The binder covers a largely acidic surface of the cell division protein ZapC from Idiomarina loihiensis. Helices supply a nonpolar patch bordered by glutamates, and beside it lie a short stretch of strand and loops rich in carboxylates.

Target sequence: MESESHWLWLFNTESGKLSVKLSDTDVFDTPYKPSQLVNIHFNEQMMDIEDATTFQIVSETLEAYPADKMPCAPQNAALNATAWCRFGRPQMPQSWHFQKSDISEWPLERRLCELNSGFDQGLFLILDTDDEFATCLLLSEGMQLSAIKSLRQYHVIKVTLNRLLPATVDLALSAQSNWGQQLA

The starting design is an antibody Fv: VH: QIQLVQSGSELKKPGASVKVSCKASGYTFTDYYMQWVRQAPGQGLEWIGWINPKTGKPKYAEDFKGRFVFSLDTSVSTAYLQISSLKAEDTAVYFCARSGRWLFGKNAMDYWGQGTTVTVSS VL: DIQMTQSPSFLSASVGDRVTITCRASQDISRYLAWYQQKPGQPPKLLIYAASMLQSGVPDRFSGSGSGTDYTLTISSLQAEDVAVYYCQQYHTMPLTFGGGTKVEIK

Here is the predicted structure of the unmutated complex.
């Protein structure tokens, strides 16, 4: 993928969704419509250095994982994460969809988590967190939340920390590291 | 104008306690974490921990758990570091610094207090 | 803990010289890296965050680059007022850790 220094924010005229023009012939669509967004008064707008930095950080974070363990291309997740970080409307918490955990604090280095609705368990990228809440972007292809409601890939939800679970991919990588140390 | 103003230098004997204050102005105190960093004479910077003024919840580096206690008075936008059972090796300049929320690199320490020198000697 | 190794520990350069300071992390820190300037008797001052983002009010002769484990602070044309100790710091993983510092002097 080419350098993001020439990428442009725009809205797809047919779908009305926020998109990234990667080249004259290549447009990446996010799932986000104007009702989910703020600060969107533009026809086309260049990505700035902050956007490029967010894209690169998310890409590198996800590329550290084996591709067969990830439900999405790291670059696609990074484009959507950058879009939400730049334009996403602040979320109200929606913790009631998810089962509680015993978590009272979350390690800074854990950028991935899982949430369990009782119907499904999905992998998420943490976009923001504090002592009380995490803002999470769905990486899994979809996640059933209730009998009648689902969350689509790359959509964002805010939850209290006591809903977060350690990501299975992180537990598997940690176990592999421990096994390697023990066997040596 | 964002400013962190710390209390004055302290000279203490081993076994005593000290309480350093850090008064914030020019921003919403509860929107930013307050960090504590120390610098021993002629040495580099060492992270002690942070406290969230919104919740009062602290986080300490492992080596600083126990004798080092963060606290707040949000009514006067002030953070405190209390060190008990002082040792000679606690001699250092102690800084407060604010940081933004964690969001892809935006939580660096962007404003620092002037530092408080704590000297512990017999 | 993530160790941050800075080099050089000391450098001396002339006004107008290009100065490069490197910082290596013991593991991938994904651009969660800051650079600070500390002048004698003063607190540290943030120069660069997120590896390459220039803090407001910092002269554009300062720039940051790097990814993964290897990061660089560049001063494109050293000025007399740039005499200081420079520290890198990672904020990827707790505990937050600093490099050992690089003392920059004018010849």
């Amino acid at each position: 993928m080419e350098s993001e220094s020439h990428w442009l924010w725009l809205f797809n005229t047919e779908s009305g969704k926020l998109s990234v023009k990667l080249s004259d012939t290549d447009v990446f669509d996010t799932p986000y419509k104007p009702s989910q967004l703020v600060n969107i008064h533009f026809n086309e707008q260049m990505m700035d250095i902050e956007d490029a930095t967010t894209f690169q950080i998310v890409s590198e974070t996800l590329e550290a994982y084996p591709a067969d363990k990830m439900p999405c291309a790291p670059q696609n997740a990074a484009l959507n994460a950058t879009a939400w970080c730049r334009f996403g409307r602040p979320q109200m918490p929606q913790s009631w969809h998810f089962q509680k955990s015993d978590i009272s604090e979350w390690p800074l280095e854990r950028r991935l988590c899982e949430l369990n609705s009782g119907f499904d368990q999905g992998l998420f990228l943490i976009l923001d967190t504090d002592d009380e809440f995490a803002t999470c972007l769905l990486l899994s292809e979809g996640m059933q939340l209730s009998a009648i409601k689902s969350l689509r890939q790359y959509h964002v939800i805010k939850v209290t920390l006591n809903r977060l679970l350690p990501a299975t991919v992180d537990l598997a990588l940690s176990a592999q590291s421990n096994w390697g140390q023990q066997l040596a | 104008q964002i400013q962190l103003v710390q209390s004055g230098s302290e000279l203490k004997k081993p076994g005593a306690s000290v309480k350093v204050s850090c008064k914030a102005s020019g921003y919403t105190f509860t929107d930013y974490y307050m960090q504590w960093v120390r610098q021993a004479p002629g040495q580099g910077l060492e992270w002690i921990g942070w406290i969230n003024p919104k919740t009062g919840k602290p986080k300490y580096a492992e080596d600083f758990k126990g004798r080092f206690v963060f606290s707040l008075d949000t009514s006067v936008s002030t953070a405190y570091l209390q060190i008990s059972s002082l040792k000679a090796e606690d001699t250092a300049v102690y800084f407060c610094a604010r940081s933004g929320r964690w969001l892809f690199g935006k939580n660096a320490m962007d404003y620092w207090g002037q530092g408080t020198t704590v000297t512990v000697s017999s | 803990d993530i160790q941050m190794t800075q080099s050089p520990s000391f450098l001396s350069a002339s006004v107008g010289d290009r100065v490069t300071i490197t910082c290596r992390a013991s593991q991938d820190i994904s651009r969660y890296l800051a650079w600070y300037q500390q002048k004698p008797g003063q607190p540290p001052k943030l120069l660069i965050y997120a590896a390459s983002m220039l803090q407001s009010g910092v002269p554009d002769r300062f720039s940051g680059s790097g990814s993964g484990t290897d990061y660089t602070l560049t001063i494109s044309s050293l000025q007399a007022e740039d005499v200081a100790v420079y520290y890198c710091q990672q904020y990827h993983t707790m505990p937050l850790t600093f490099g050992g510092g690089t003392k920059v002097e004018i010849k």

Numbering runs sequentially along each chain and follows no antibody scheme. All structures and shifts in binding described here are computed, not measured. Each variant is built on the working design, the best one so far.

## Variant 1: light-chain H92Q/T93G

Light-chain H92 and T93, in CDR-L3, both rest against target E109. In the prediction, the H92Q/T93G change seems to hurt badly, and the starting design stays. No reliable binding pose emerges. Glycine may loosen the loop, but its effect cannot be separated from that of the glutamine.

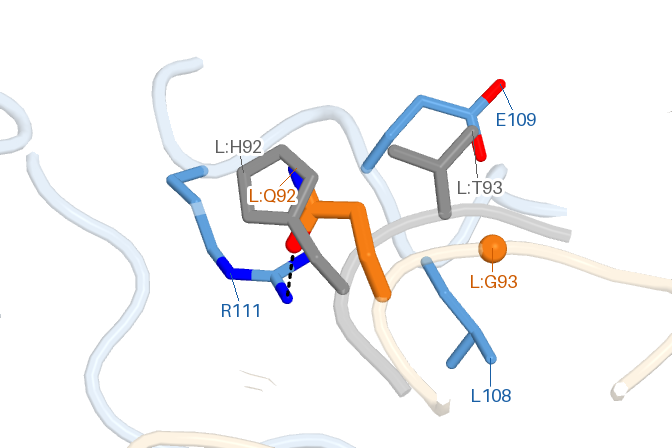
Light-chain H92Q/T93G near target L108, E109 and R111, with old side chains in gray, new ones in orange and target residues in blue. Throughout, dashed lines are the polar contacts of just the one model drawn; only those that persist from model to model count as bonds in the text.

## Variant 2: light-chain H92Y/T93S

The same two neighbors of target E109 now become tyrosine and serine. The prediction flags H92Y/T93S as a possible affinity gain, and it becomes the working design. Both new residues still lie against E109. Tyrosine may offer a broader face while serine preserves a small hydroxyl side chain, though neither can be credited alone.

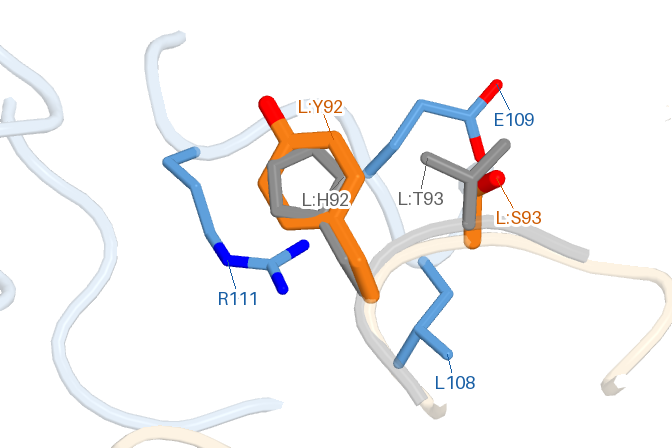
Light-chain H92Y/T93S near target L108, E109 and R111.

## Variant 3: heavy-chain K57D/R101E

Heavy-chain K57, in CDR-H2, leans on target D131, and R101, in CDR-H3, forms a salt bridge with target D130. K57D/R101E pushes predicted binding sharply downward and is dropped. The complex cannot be modelled with confidence. Two charge reversals facing an acidic loop probably turn attraction into repulsion.

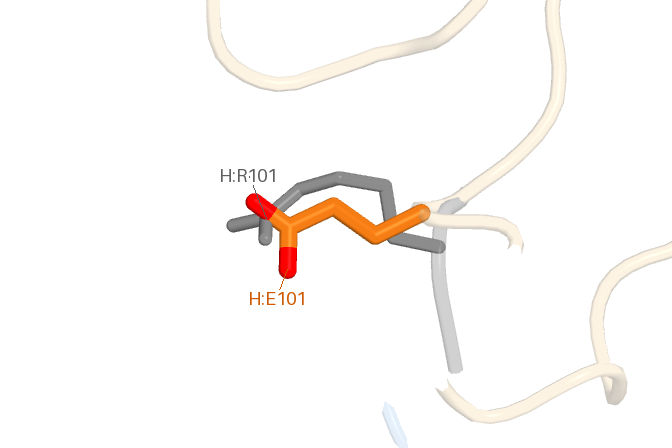
Heavy-chain R101E, with the old binder laid onto the new pose and no target residue close enough to draw.

## Variant 4: heavy-chain W102N/light-chain M53V

Heavy-chain W102, in CDR-H3, touches target C85, while light-chain M53, in CDR-L2, covers target I49, E50 and T53. Here W102N/M53V keeps predicted binding about steady, and the working design stands.

Valine covers the same helical residues, and the asparagine makes a backbone hydrogen bond to target D128. Target E50 gains a hydrogen bond from light-chain Y49 but loses its salt bridge with heavy-chain K106. Such gains and losses may roughly cancel.

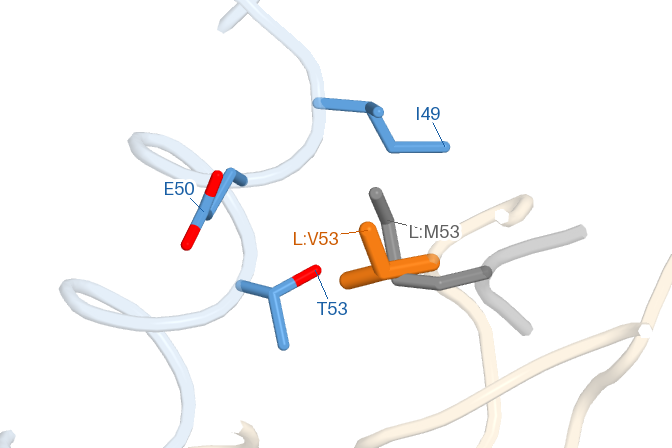
Light-chain M53V beside target I49, E50 and T53.

## Variant 5: light-chain M53I/M94T

Light-chain M53 sits on target I49, E50 and T53, and M94, in CDR-L3, meets target L108. With M53I/M94T in place, the target is predicted to be engaged better than by the working design, and both changes are carried forward.

Isoleucine keeps the helical contacts, whereas threonine only grazes target E109. Light-chain Y49 gains a hydrogen bond to target E50, and heavy-chain K59 loses its salt bridge with target E105. Branched side chains may cost less to immobilize than flexible methionines, but the share of each is unknown.

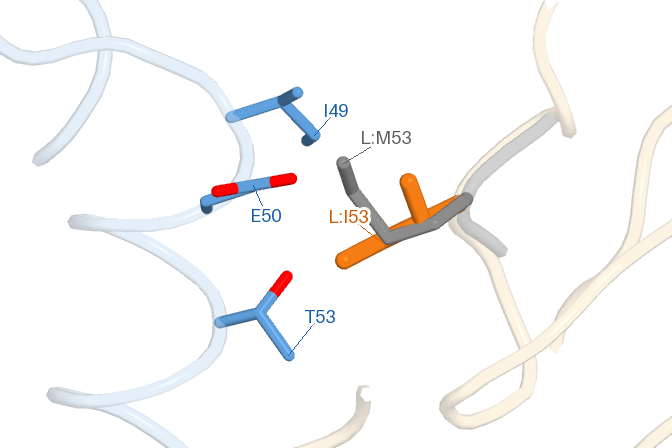
Light-chain M53I beside target I49, E50 and T53.

## Variant 6: heavy-chain Y33G

Heavy-chain Y33, in CDR-H1, only brushes target D130 and D131. The binder with Y33G is a far weaker predicted hit than the working design and is set aside. It has no dependable pose, and such faint contacts do not explain the loss. The ring may brace neighboring loops, or glycine may make the backbone too mobile.

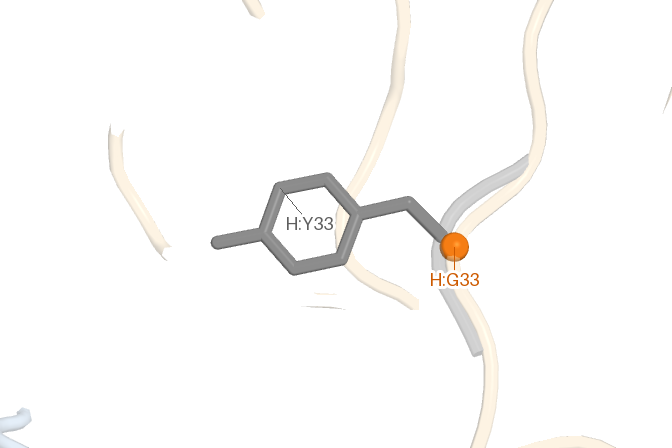
Heavy-chain Y33G, with the old binder laid onto the new pose and no target residue near enough to show.

## Variant 7: heavy-chain N107F

Heavy-chain N107, in CDR-H3, has no lasting contact with the target. The N107F change seems to do next to nothing for predicted binding and is not kept. Phenylalanine reaches target L108, but heavy-chain W50 loses its own contact there. One ring may simply replace another, and new contacts elsewhere bring no clear benefit.

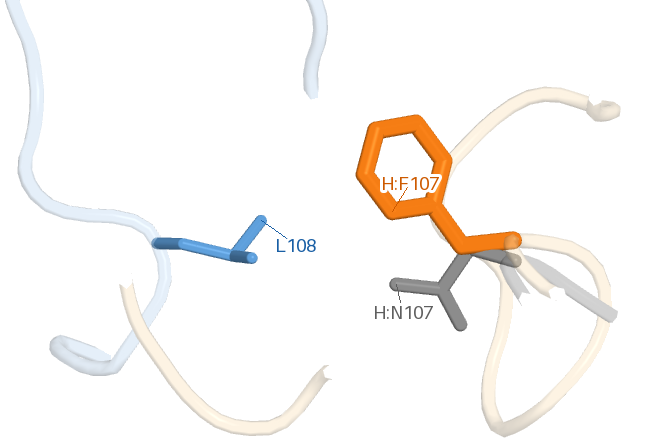
Heavy-chain N107F beside target L108.

## Variant 8: light-chain Y92N

Light-chain Y92 lies against target E109. The prediction marks Y92N as possibly neutral for affinity, so tyrosine stays. Asparagine instead forms a hydrogen bond to target R111, and heavy-chain K57 gains a salt bridge with target E105. These polar contacts may make up for the lost ring.

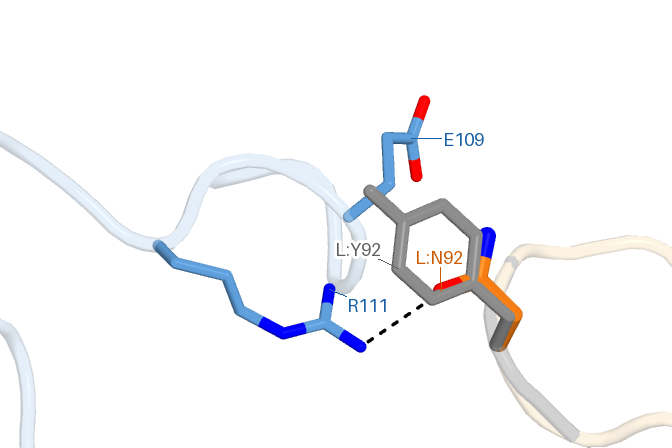
Light-chain Y92N near target E109 and R111.

## Variant 9: light-chain Y32R/T94M

Light-chain Y32, in CDR-L1, presses on target I57 and R111 and forms a hydrogen bond to the latter, while light-chain T94 skims target E109. Y32R/T94M drives predicted binding steeply downward and is discarded.

No trustworthy pose is found. Earlier working designs tolerate methionine at position 94, so suspicion falls on the arginine, which would replace an aromatic partner of target R111 with a like charge. The paired change leaves this unproven.

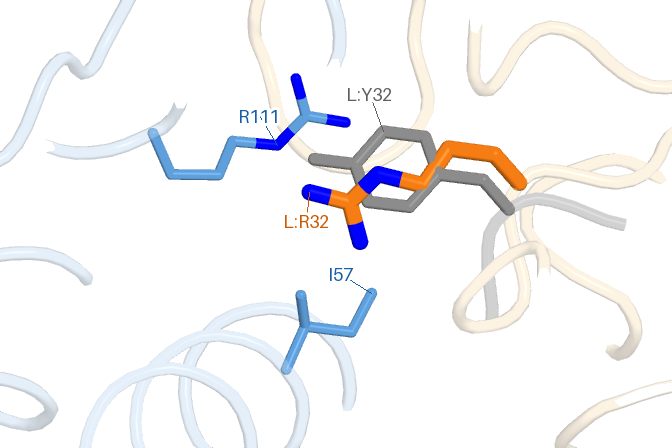
Light-chain Y32R near target I57 and R111.

## Variant 10: heavy-chain N107Y

Heavy-chain N107, still without a steady partner on the target, now becomes tyrosine. Here N107Y raises predicted binding greatly and joins the working design.

The ring settles on target L108, and CDR-H3 rearranges its contacts. Heavy-chain R101 moves its salt bridge from target D130 to E50, which heavy-chain K106 releases, and heavy-chain W102 comes to rest on target E50 and T53. Phenylalanine also reaches L108 without a predicted gain, so the hydroxyl appears to matter. It shows no hydrogen bond to the target and may act by favoring this loop arrangement.

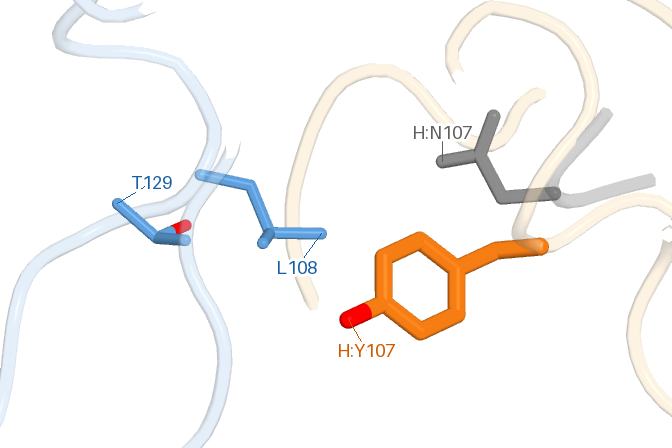
Heavy-chain N107Y near target L108 and T129.

## Variant 11: heavy-chain W102R/K106H

Heavy-chain W102 now covers target E50 and T53, while heavy-chain K106 pairs with target D128 and forms a hydrogen bond to the backbone of T129. With W102R/K106H in place, the modelled target is engaged far worse than by the working design, which is retained.

Arginine takes over the salt bridge to D128, and histidine meets target T53 and I57. The pose shifts, and heavy-chain Y33 and N52 lose their hydrogen bonds to target D131. The new contacts probably fail to repay this disruption.

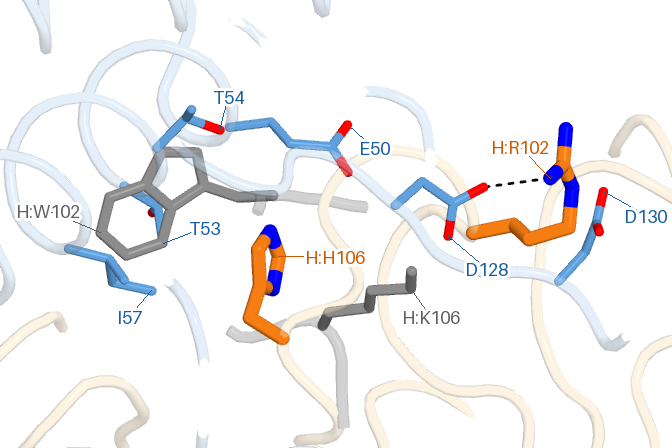
Heavy-chain W102R/K106H near target E50, T53, T54, I57, D128 and D130, with the old binder laid onto the new pose.

## Variant 12: heavy-chain N52S

Heavy-chain N52, in CDR-H2, nestles against target D131 and forms a hydrogen bond to it. The binder with N52S is a predicted hit comparable to the working design and is not adopted. Serine keeps the hydrogen bond without the packing, which suggests that a small polar donor suffices here.

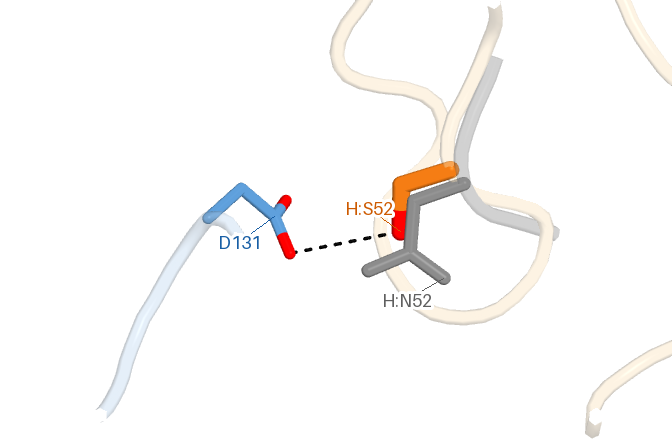
Heavy-chain N52S beside target D131.

## Variant 13: heavy-chain R101H

Heavy-chain R101 forms a salt bridge with target E50. The R101H change seems to hurt predicted binding severely, so arginine stays. The resulting pose is too uncertain to interpret. Histidine is shorter and mostly uncharged, and a need for a long, positive side chain would fit both this result and the variant containing R101E.

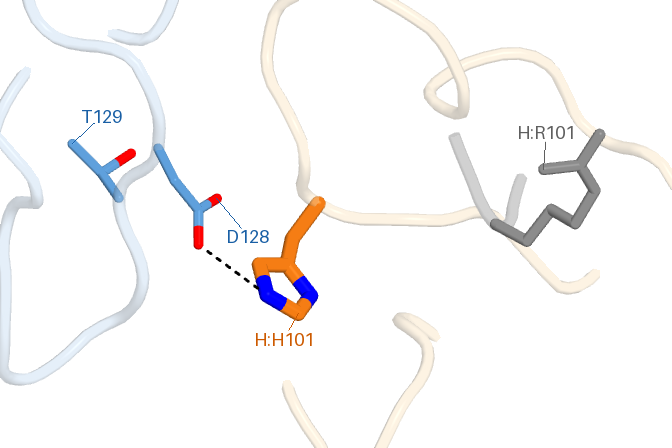
Heavy-chain R101H near target D128 and T129, with the old binder laid onto the new pose.

## Variant 14: heavy-chain L103Y

Heavy-chain L103, in CDR-H3, rests on target D128. L103Y is flagged as possibly making no difference to computed affinity, and leucine remains. Tyrosine spans target L127 and D128, but heavy-chain R101 loses its bridge to target E50 and heavy-chain F104 leaves target C85. The wider contact may be offset by these losses.

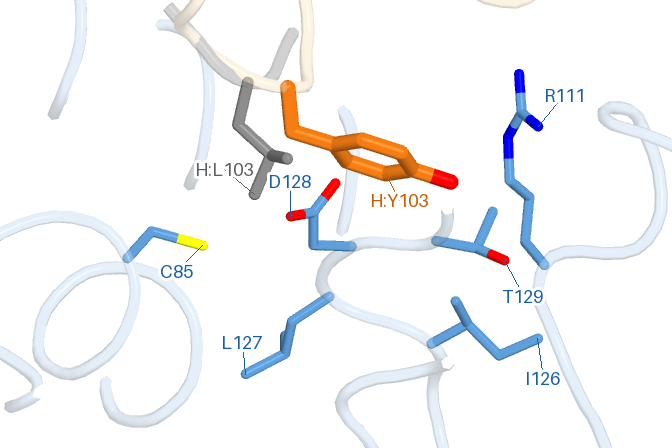
Heavy-chain L103Y among target C85, R111, I126, L127, D128 and T129.

## The final design

The best design overall is variant 10, which carries light-chain M53I/H92Y/T93S/M94T and heavy-chain N107Y. It is predicted to bind far better than the start, and its interface is modelled with confidence.

Final sequence: VH: QIQLVQSGSELKKPGASVKVSCKASGYTFTDYYMQWVRQAPGQGLEWIGWINPKTGKPKYAEDFKGRFVFSLDTSVSTAYLQISSLKAEDTAVYFCARSGRWLFGKYAMDYWGQGTTVTVSS VL: DIQMTQSPSFLSASVGDRVTITCRASQDISRYLAWYQQKPGQPPKLLIYAASILQSGVPDRFSGSGSGTDYTLTISSLQAEDVAVYYCQQYYSTPLTFGGGTKVEIK

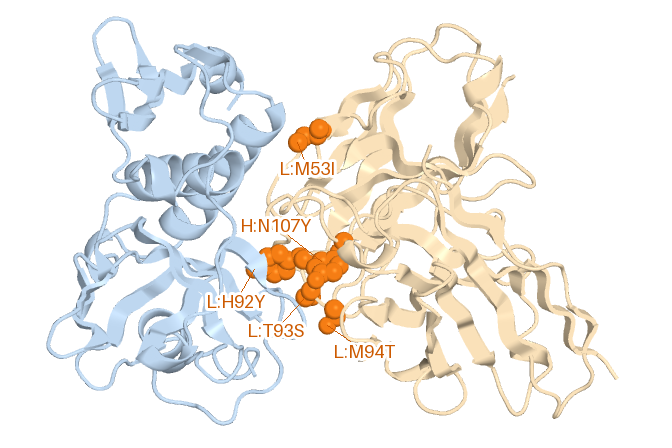
The whole final complex, with the target in pale blue, the binder in pale orange and side chains that differ from the start as orange spheres.

## What ZapC asks of a binder

The predictions favor a CDR-H3 that combines positive charge with aromatic rings. Heavy-chain R101 and K106 pair with target E50 and D128, while heavy-chain F104, never varied, covers target T54, I57, V58 and C85. The clearest single predicted gain comes from tyrosine at heavy-chain 107, against target L108, where phenylalanine is no substitute.

Around this center, the models favor hydrogen-bond donors at heavy-chain 52 and 55 facing target D131, with tyrosines kept at heavy-chain 33 and light-chain 32. The light-chain combinations I53 with T94 and Y92 with S93 are supported as pairs. Serine at heavy-chain 52, tyrosine at heavy-chain 103 and asparagine at light-chain 92 are tolerated without a predicted gain.

The predictions argue against giving up heavy-chain R101 or stripping heavy-chain Y33 to glycine. Paired changes warn, less directly, against acidic residues facing the target's carboxylates, arginine at light-chain 32, glycine at light-chain 93, and replacing heavy-chain W102 and K106 together.